# Review of minibinder edits against flagellar FliJ

The target was the flagellar FliJ protein from Aeromonadaceae.

Target sequence: MRNHLINQQREQLHGLIQQRDKLNERAEKLQQQHQALEQARRGLAGVPAAASPVSLLNQGLIRQQLNTVIDGHRRQLAAAQQDSERLQRLSRQQAGKVKGLELLEQRRADTARRDAQRREWEAQLEWCCRTVRHV

Starting binder sequence: DSGDPATGNYSKTDTLTLDIYDQELVLTLRFRARDGVARIESRVENVETGRAREQRDRVPVRPEEIPNVLRVAAIKAMLFMFQVAPRLAAEAQ

Predicted complex (target, then binder):
Amino acid sequence: MRNHLINQQREQLHGLIQQRDKLNERAEKLQQQHQALEQARRGLAGVPAAASPVSLLNQGLIRQQLNTVIDGHRRQLAAAQQDSERLQRLSRQQAGKVKGLELLEQRRADTARRDAQRREWEAQLEWCCRTVRHV
Amino acid sequence: DSGDPATGNYSKTDTLTLDIYDQELVLTLRFRARDGVARIESRVENVETGRAREQRDRVPVRPEEIPNVLRVAAIKAMLFMFQVAPRLAAEAQ
């Protein structure tokens, strides 16, 4: 029963870690995309406003569209990071639970082993005392 | 890169690869300025499916304007990539 419980809790911990790792991977991809978009925004800021034939590319519209995409991307990144942090906290709590159960089971096993060794030693001593008397 | 922007004859091909919606997307920007006209082609391909979307522009340009037009074209190409990414990802489903 207790070994099944500990294994179940270890499996839950493994699952939480896997979910966190997937969210971290997604956050890394979103971070790379965000960095590319921010680099693009900085590049656009270096282009002289509306003074050139590049008006056919409509710098103002491009700037507005870029800001919209960046804002939406920032929200997705923040959400992924927030979820990852939540799963990290849950993982630490589950790890502590698993460790606590492992330590409790170790103490119980140690106590049972010491009790069994004492009973065996007492039985051997009792046998030795009987043997000496008949001797 | 080919040519010199100062002469009005200039070409450049750039690529950028991003993983968007768990799909590897490759953006290819082809820029060619000649005879006072810049031809700009942006192509986004999903590596997994081979499907692509393209965008083409033609802009009158003087030689001194080529660096700025190229910079704006690169930014517009990246916007195009993010705009078509959902469709390209959905086609992989």
């Amino acid at each position: 029963m207790r070994n099944h419980l500990i294994n179940q809790q270890r499996e839950q911990l493994h699952g939480l870690i896997q979910q966190r790792d997937k969210l971290n991977e997604r956050a890394e991809k979103l971070q790379q995309q965000h960095q590319a978009l921010e680099q693009a925004r900085r590049g656009l800021a270096g282009v002289p406003a509306a003074a050139s034939p590049v008006s056919l590319l409509n710098q103002g519209l491009i700037r507005q569209q870029l800001n919209t995409v960046i804002d939406g991307h920032r929200r997705q990144l923040a959400a992924a990071q927030q979820d990852s942090e939540r799963l990290q906290r849950l993982s630490r709590q589950q790890a502590g639970k698993v460790k606590g159960l492992e330590l409790l089971e170790q103490r119980r096993a140690d106590t049972a082993r010491r009790d069994a060794q004492r009973r065996e030693w007492e039985a051997q001593l009792e046998w030795c005392c009987r043997t000496v008397r008949h001797v | 890169d080919s040519g010199d922007p100062a002469t009005g004859n200039y070409s450049k091909t750039d690529t950028l690869t991003l993983d968007i919606y768990d799909q590897e997307l490759v953006l290819t920007l082809r820029f060619r300025a000649r005879d006072g006209v810049a031809r700009i082609e942006s192509r986004v391909e999903n590596v997994e499916t081979g499907r692509a979307r393209e965008q083409r522009d033609r802009v009158p340009v003087r030689p001194e304007e080529i660096p700025n037009v190229l910079r704006v074209a690169a930014i517009k190409a990246m916007l195009f990539m993010f705009q078509v990414a959902p469709r390209l990802a959905a086609e992989a489903q």

All structures and binding changes described here were computed, and none was measured.

## L79I

With L79I in place, the binder matched the baseline, here the starting design, in predicted binding. L79 sat on the binder's helix against target I62, Q65 and L66, and isoleucine reached the same residues. This largely nonpolar patch seemed to accept either branching pattern in a hydrophobic side chain of that size. The baseline kept leucine.

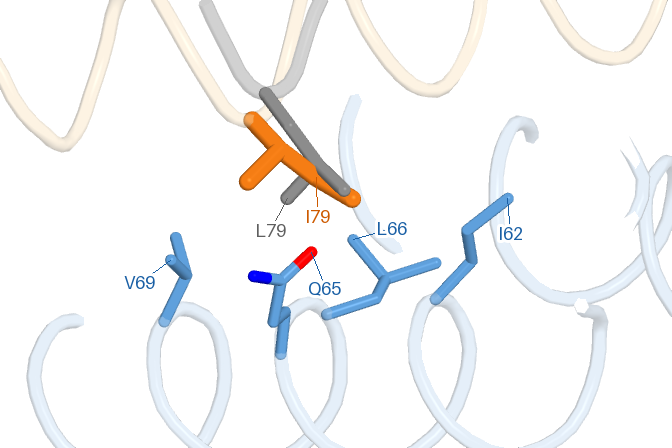
L79I is shown with the old side chain in gray, the new one in orange, and target I62, Q65, L66 and V69 in blue. Throughout, dashed lines are the polar contacts of just the one model drawn; only those that persist from model to model count as bonds in the text.

## I20T

I20T was a predicted gain for binding. On the binder's first strand, I20 had rested against target Q33, which the smaller, polar threonine only grazed. Elsewhere, binder Y21 gained a hydrogen bond to target Q76 and binder L79 reached target V69, while binder V69 and R71 lost packing. The benefit may have come from this wider adjustment, since the local contact did not explain it. The mutant became the baseline.

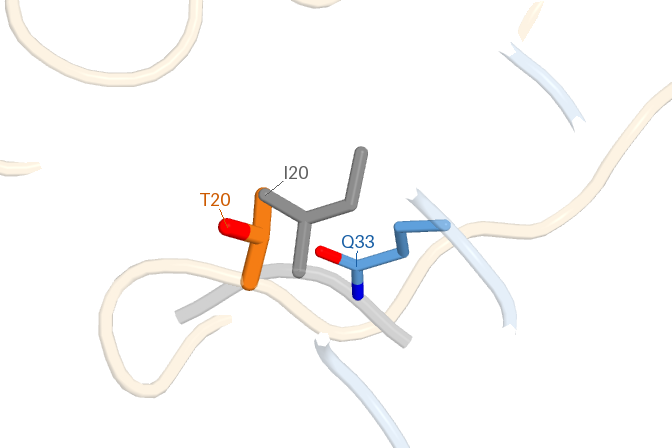
Binder edit I20T is shown beside target Q33.

## E54V

Introducing E54V into the binder left its predicted affinity about the same. Neither glutamate nor valine at this position on the fourth strand made a lasting contact with FliJ, so removing the charge probably mattered little to the interface. The edit was not carried forward.

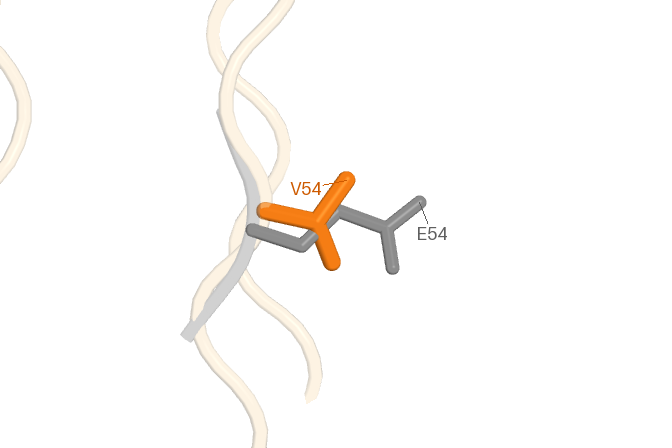
Binder edit E54V is shown with no target residue near enough to draw.

## R71V

The binder bearing R71V was predicted to engage the target less tightly than the baseline did. From the binder's helix, R71 had brushed target G43, G46 and V47. Valine settled against target V47, as did binder N68, but binder Y21 lost its hydrogen bond to target Q76 and binder F82 came away from target Q33. Those losses may have outweighed the new packing. Arginine stayed.

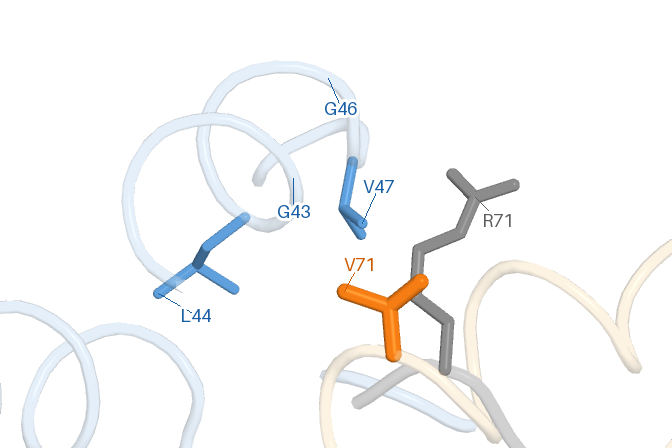
R71V is shown with target G43, L44, G46 and V47.

## Q83Y

The computed verdict on Q83Y was that binding worsened sharply. Q83, on the binder's helix, had lightly touched target Q65 and V69, whereas tyrosine found no stable partner. Binder N68, R71 and I75 gained packing, and the hydrogen bond from binder Y21 to target Q76 disappeared. The bulky ring may have shifted how the helix sat, though the contacts did not explain so large a loss. The edit was dropped.

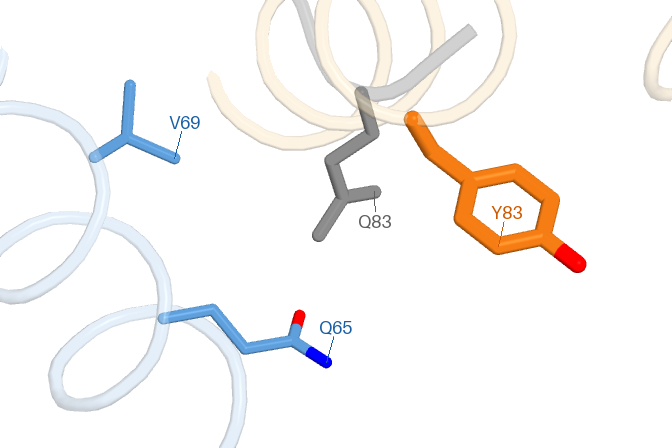
Q83Y is shown near target Q65 and V69.

## D19L

With D19L in place, the binder fell far below the baseline in predicted binding. D19, on the binder's first strand, had formed a salt bridge with target K29 and a backbone hydrogen bond to target Q33. Leucine lay against K29 but made neither polar interaction. Nonpolar contact with the lysine was apparently a poor substitute for a complementary charge, and aspartate was retained.

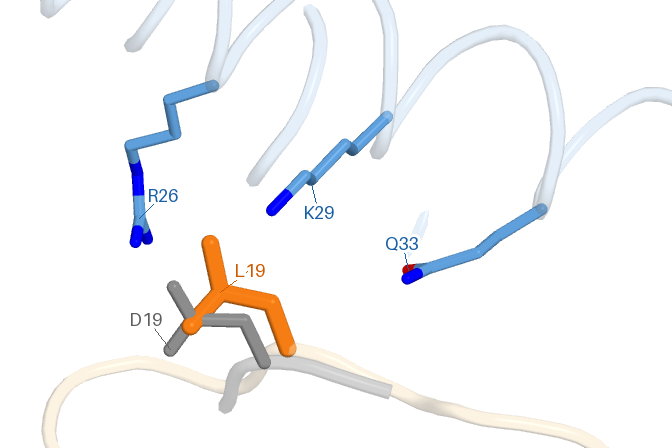
D19L is shown with target R26, K29 and Q33, with the old binder superimposed on the new pose.

## P60L

P60L was binding-neutral in the prediction. P60, on the binder's fourth strand, had no persistent contact with the target, and leucine only skimmed target P53 and L56. Such a glancing approach probably buried too little of the added hydrophobic surface to help. The baseline kept proline.

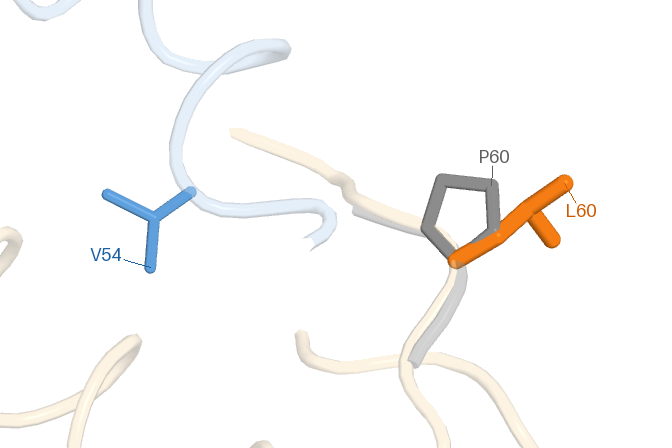
P60L is shown near target V54.

## M78V

Introducing M78V into the binder lowered its predicted affinity. M78 had extended from the binder's helix to target A36, and the shorter valine held no contact there. A new hydrogen bond from binder T20 to target Q33, and packing of binder N68 and R71 against target V47, did not compensate. Methionine's length was probably needed to reach the small alanine, and it stayed.

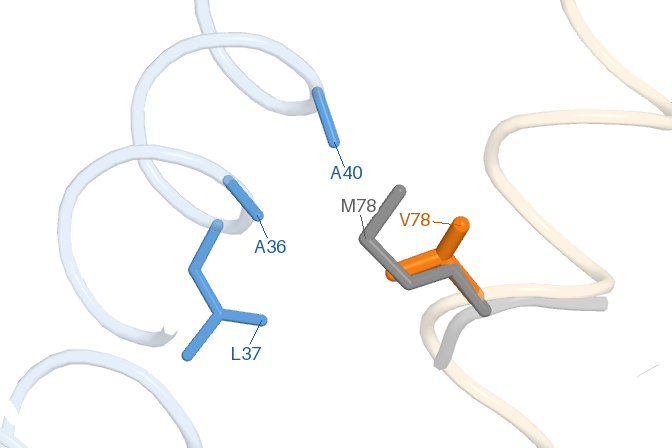
M78V is shown with target A36, L37 and A40.

## V59M

The binder bearing V59M was modelled as engaging the target far less tightly than the baseline did. Binder V59, on the fourth strand, had touched target L57 in the starting design but had no steady partner in this baseline, and methionine found none either. Binder N68 gained packing against target V47 and P48. These contacts did not account for the loss, and the edit was set aside.

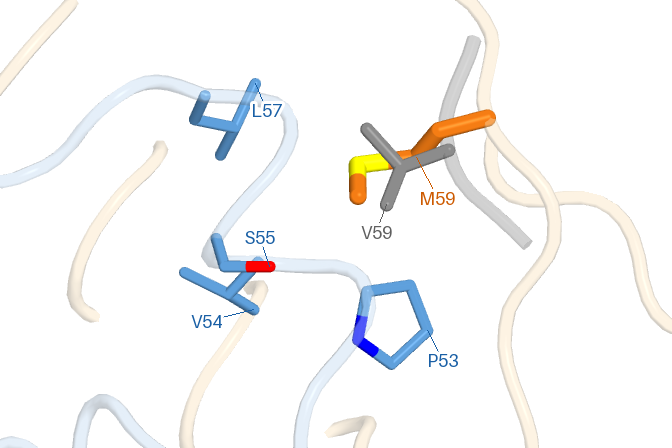
V59M is shown near target P53, V54, S55 and L57.

## L79E

For L79E, the predicted verdict was much worse binding. Leucine on the binder's helix had lain against target I62, Q65, L66 and V69. The glutamate mutant could not be placed reliably on FliJ, so its contacts were unknown. Since isoleucine had been tolerated, the likely problem was the cost of burying a charge in a mostly hydrophobic patch. Leucine was kept.

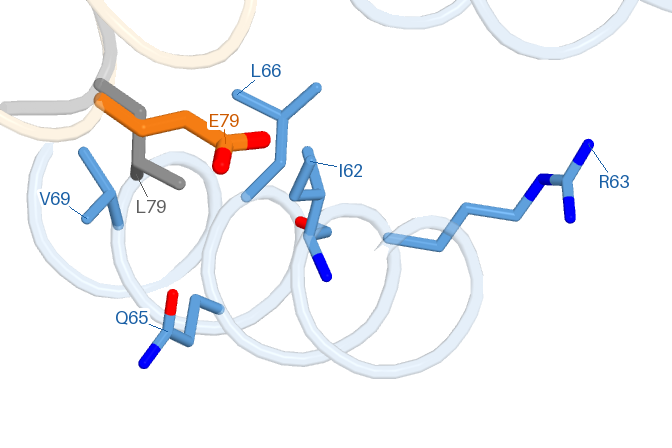
L79E is shown with target I62, R63, Q65, L66 and V69, with the mutant superimposed on the earlier design's pose.

## R71F

With R71F in place, the binder was predicted to underperform the baseline by a wide margin. Where arginine had made only light contact, the ring pressed against target G43, L44 and V47. As with R71V, binder N68 gained contact with target V47 while binder F82 lost target Q33. Hydrophobic packing at position 71 may have drawn the helix into a poorer fit farther along. The edit was not kept.

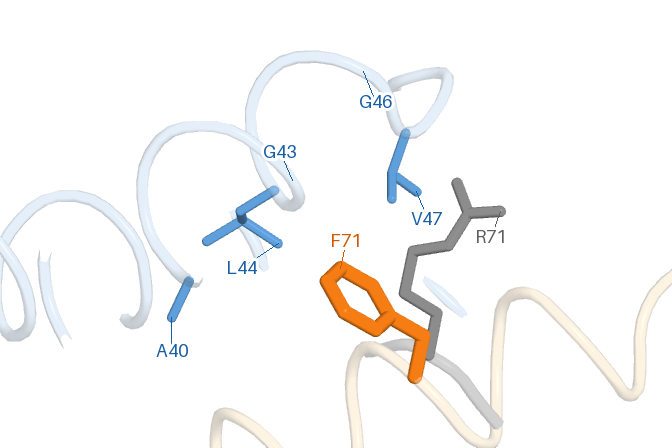
R71F is shown with target A40, G43, L44, G46 and V47.

## F82I

F82I was a large predicted loss for binding. F82, on the binder's helix, had spanned target Q33, L37 and V69, linking two helical stretches of FliJ. With isoleucine, no dependable bound arrangement emerged. Both residues are hydrophobic, which suggested that the ring's reach and flat shape were what suited this site. Phenylalanine remained.

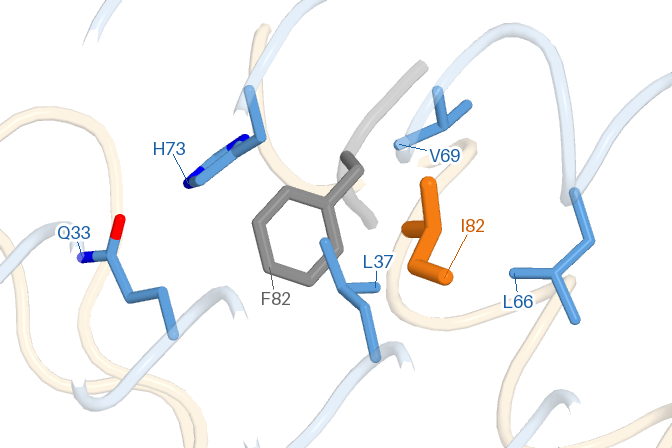
F82I is shown with target Q33, L37, L66, V69 and H73.

## I75A

Introducing I75A into the binder raised its predicted affinity. I75, on the binder's helix, had contacted target A40, G43 and L44, and alanine kept only L44. Binder T20 now packed against and hydrogen-bonded to target Q33, and binder N68 met target V47. Meanwhile, binder Y21 lost its bond to target Q76, and binder L79 lost target L66 and V69. The smaller side chain may have let the helix seat more comfortably. This mutant, carrying I20T+I75A, became the baseline.

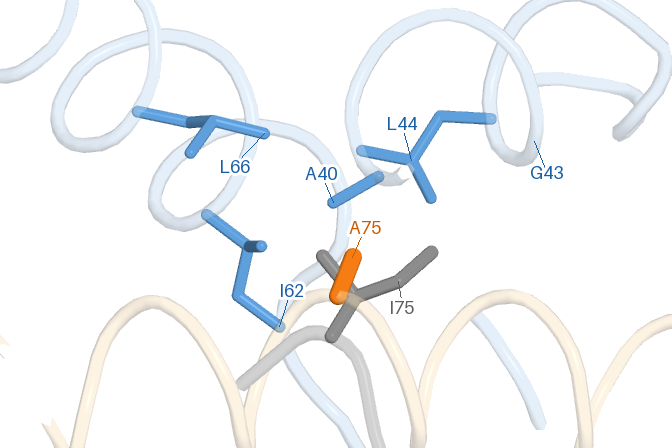
I75A is shown with target A40, G43, L44, I62 and L66.

## R71T

The binder bearing R71T was expected to engage the target about as tightly as the baseline did. In this background, arginine rested on target V47, and threonine touched both G43 and V47. A long, charged side chain therefore seemed dispensable here. Valine and phenylalanine had been tried alongside binder I75, so threonine's better showing could have reflected either its polarity or the nearby alanine. The baseline kept arginine.

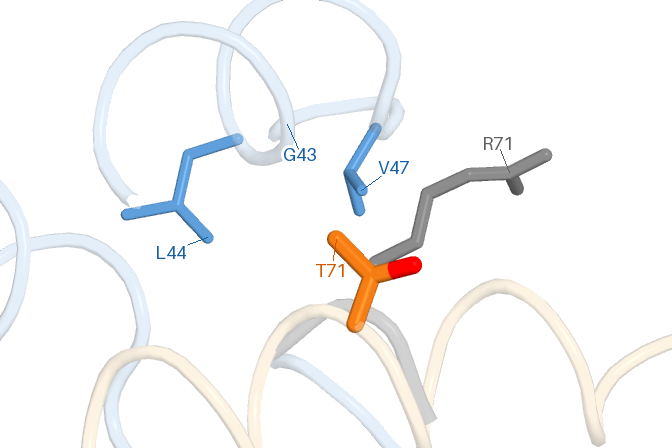
R71T is shown with target G43, L44 and V47.

## T20I

The computed verdict on T20I was improved binding. Restoring isoleucine on the first strand gave up threonine's hydrogen bond to target Q33 but preserved the packing there. Binder D22 gained a salt bridge with target K29, binder N68 reached target P48 and binder M78 reached target L37, while binder E65 left target P53. Because the opposite edit had helped when the binder carried I75, the preference at position 20 appeared to depend on position 75. The mutant became the baseline.

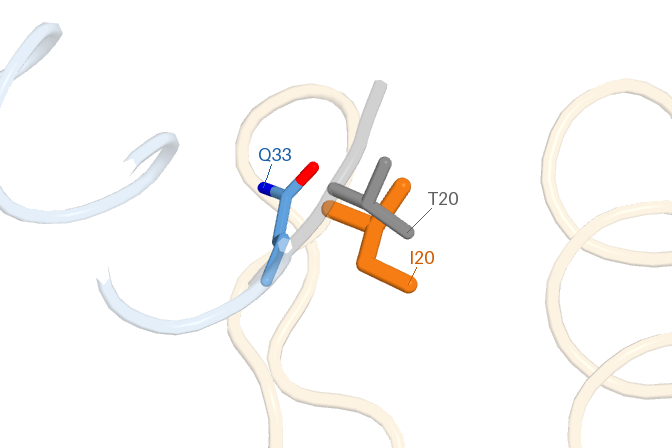
Binder edit T20I is shown beside target Q33.

## A75F

With A75F in place, the binder fell well short of the baseline, a large drop in predicted binding. Alanine had touched only target L44, whereas phenylalanine contacted A40, L44, I62 and L66. Binder N68 lost target P48, however, and binder R71 lost target G43. The ring may have acted as a wedge between the helices, consistent with the earlier benefit of trimming isoleucine. Alanine was retained.

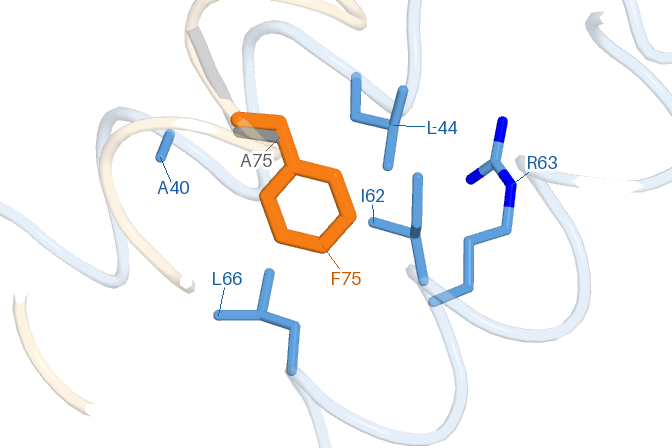
A75F is shown with target A40, L44, I62, R63 and L66.

## The final design and what FliJ favored

The best design overall had this sequence: DSGDPATGNYSKTDTLTLDIYDQELVLTLRFRARDGVARIESRVENVETGRAREQRDRVPVRPEEIPNVLRVAAAKAMLFMFQVAPRLAAEAQ

Position 20 had returned to isoleucine, so I75A was the only difference from the start. That edit alone gave far better predicted binding, and the interface was modelled with confidence.

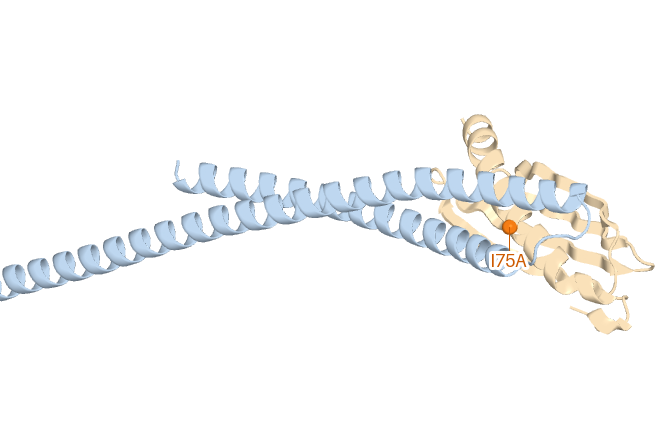
The whole final complex is shown with the target in pale blue, the binder in pale orange and the side chain changed by I75A as orange spheres.

The predictions favored a binder helix with a hydrophobic face sized to fit the FliJ helices. Position 75 did best with a small alanine against target L44, and position 78 preferred the long methionine to valine beside target A36, L37 and A40. Position 79 accepted leucine or isoleucine against target I62, Q65 and L66, while position 82 preferred an aromatic ring across target Q33, L37 and V69. Binder L18, N68, V72 and K76 also lined the final interface but were never varied.

On the binder's first strand and adjoining loop, the favored design paired acidic D19 and D22 with target K29, although only D19 was tested. Isoleucine was preferred at binder position 20 once alanine occupied position 75, and in that alanine background arginine and threonine served about equally at position 71.

The predictions argued against bulk at binder position 75, a negative charge at 79, shorter branched residues at 78 and 82, valine or phenylalanine at 71, and loss of the acid at 19. Tyrosine at 83 and methionine at 59 were also strongly disfavored, for less clear reasons. Overall, they favored side chains that matched the available space and charge, even where a larger one touched more of the target.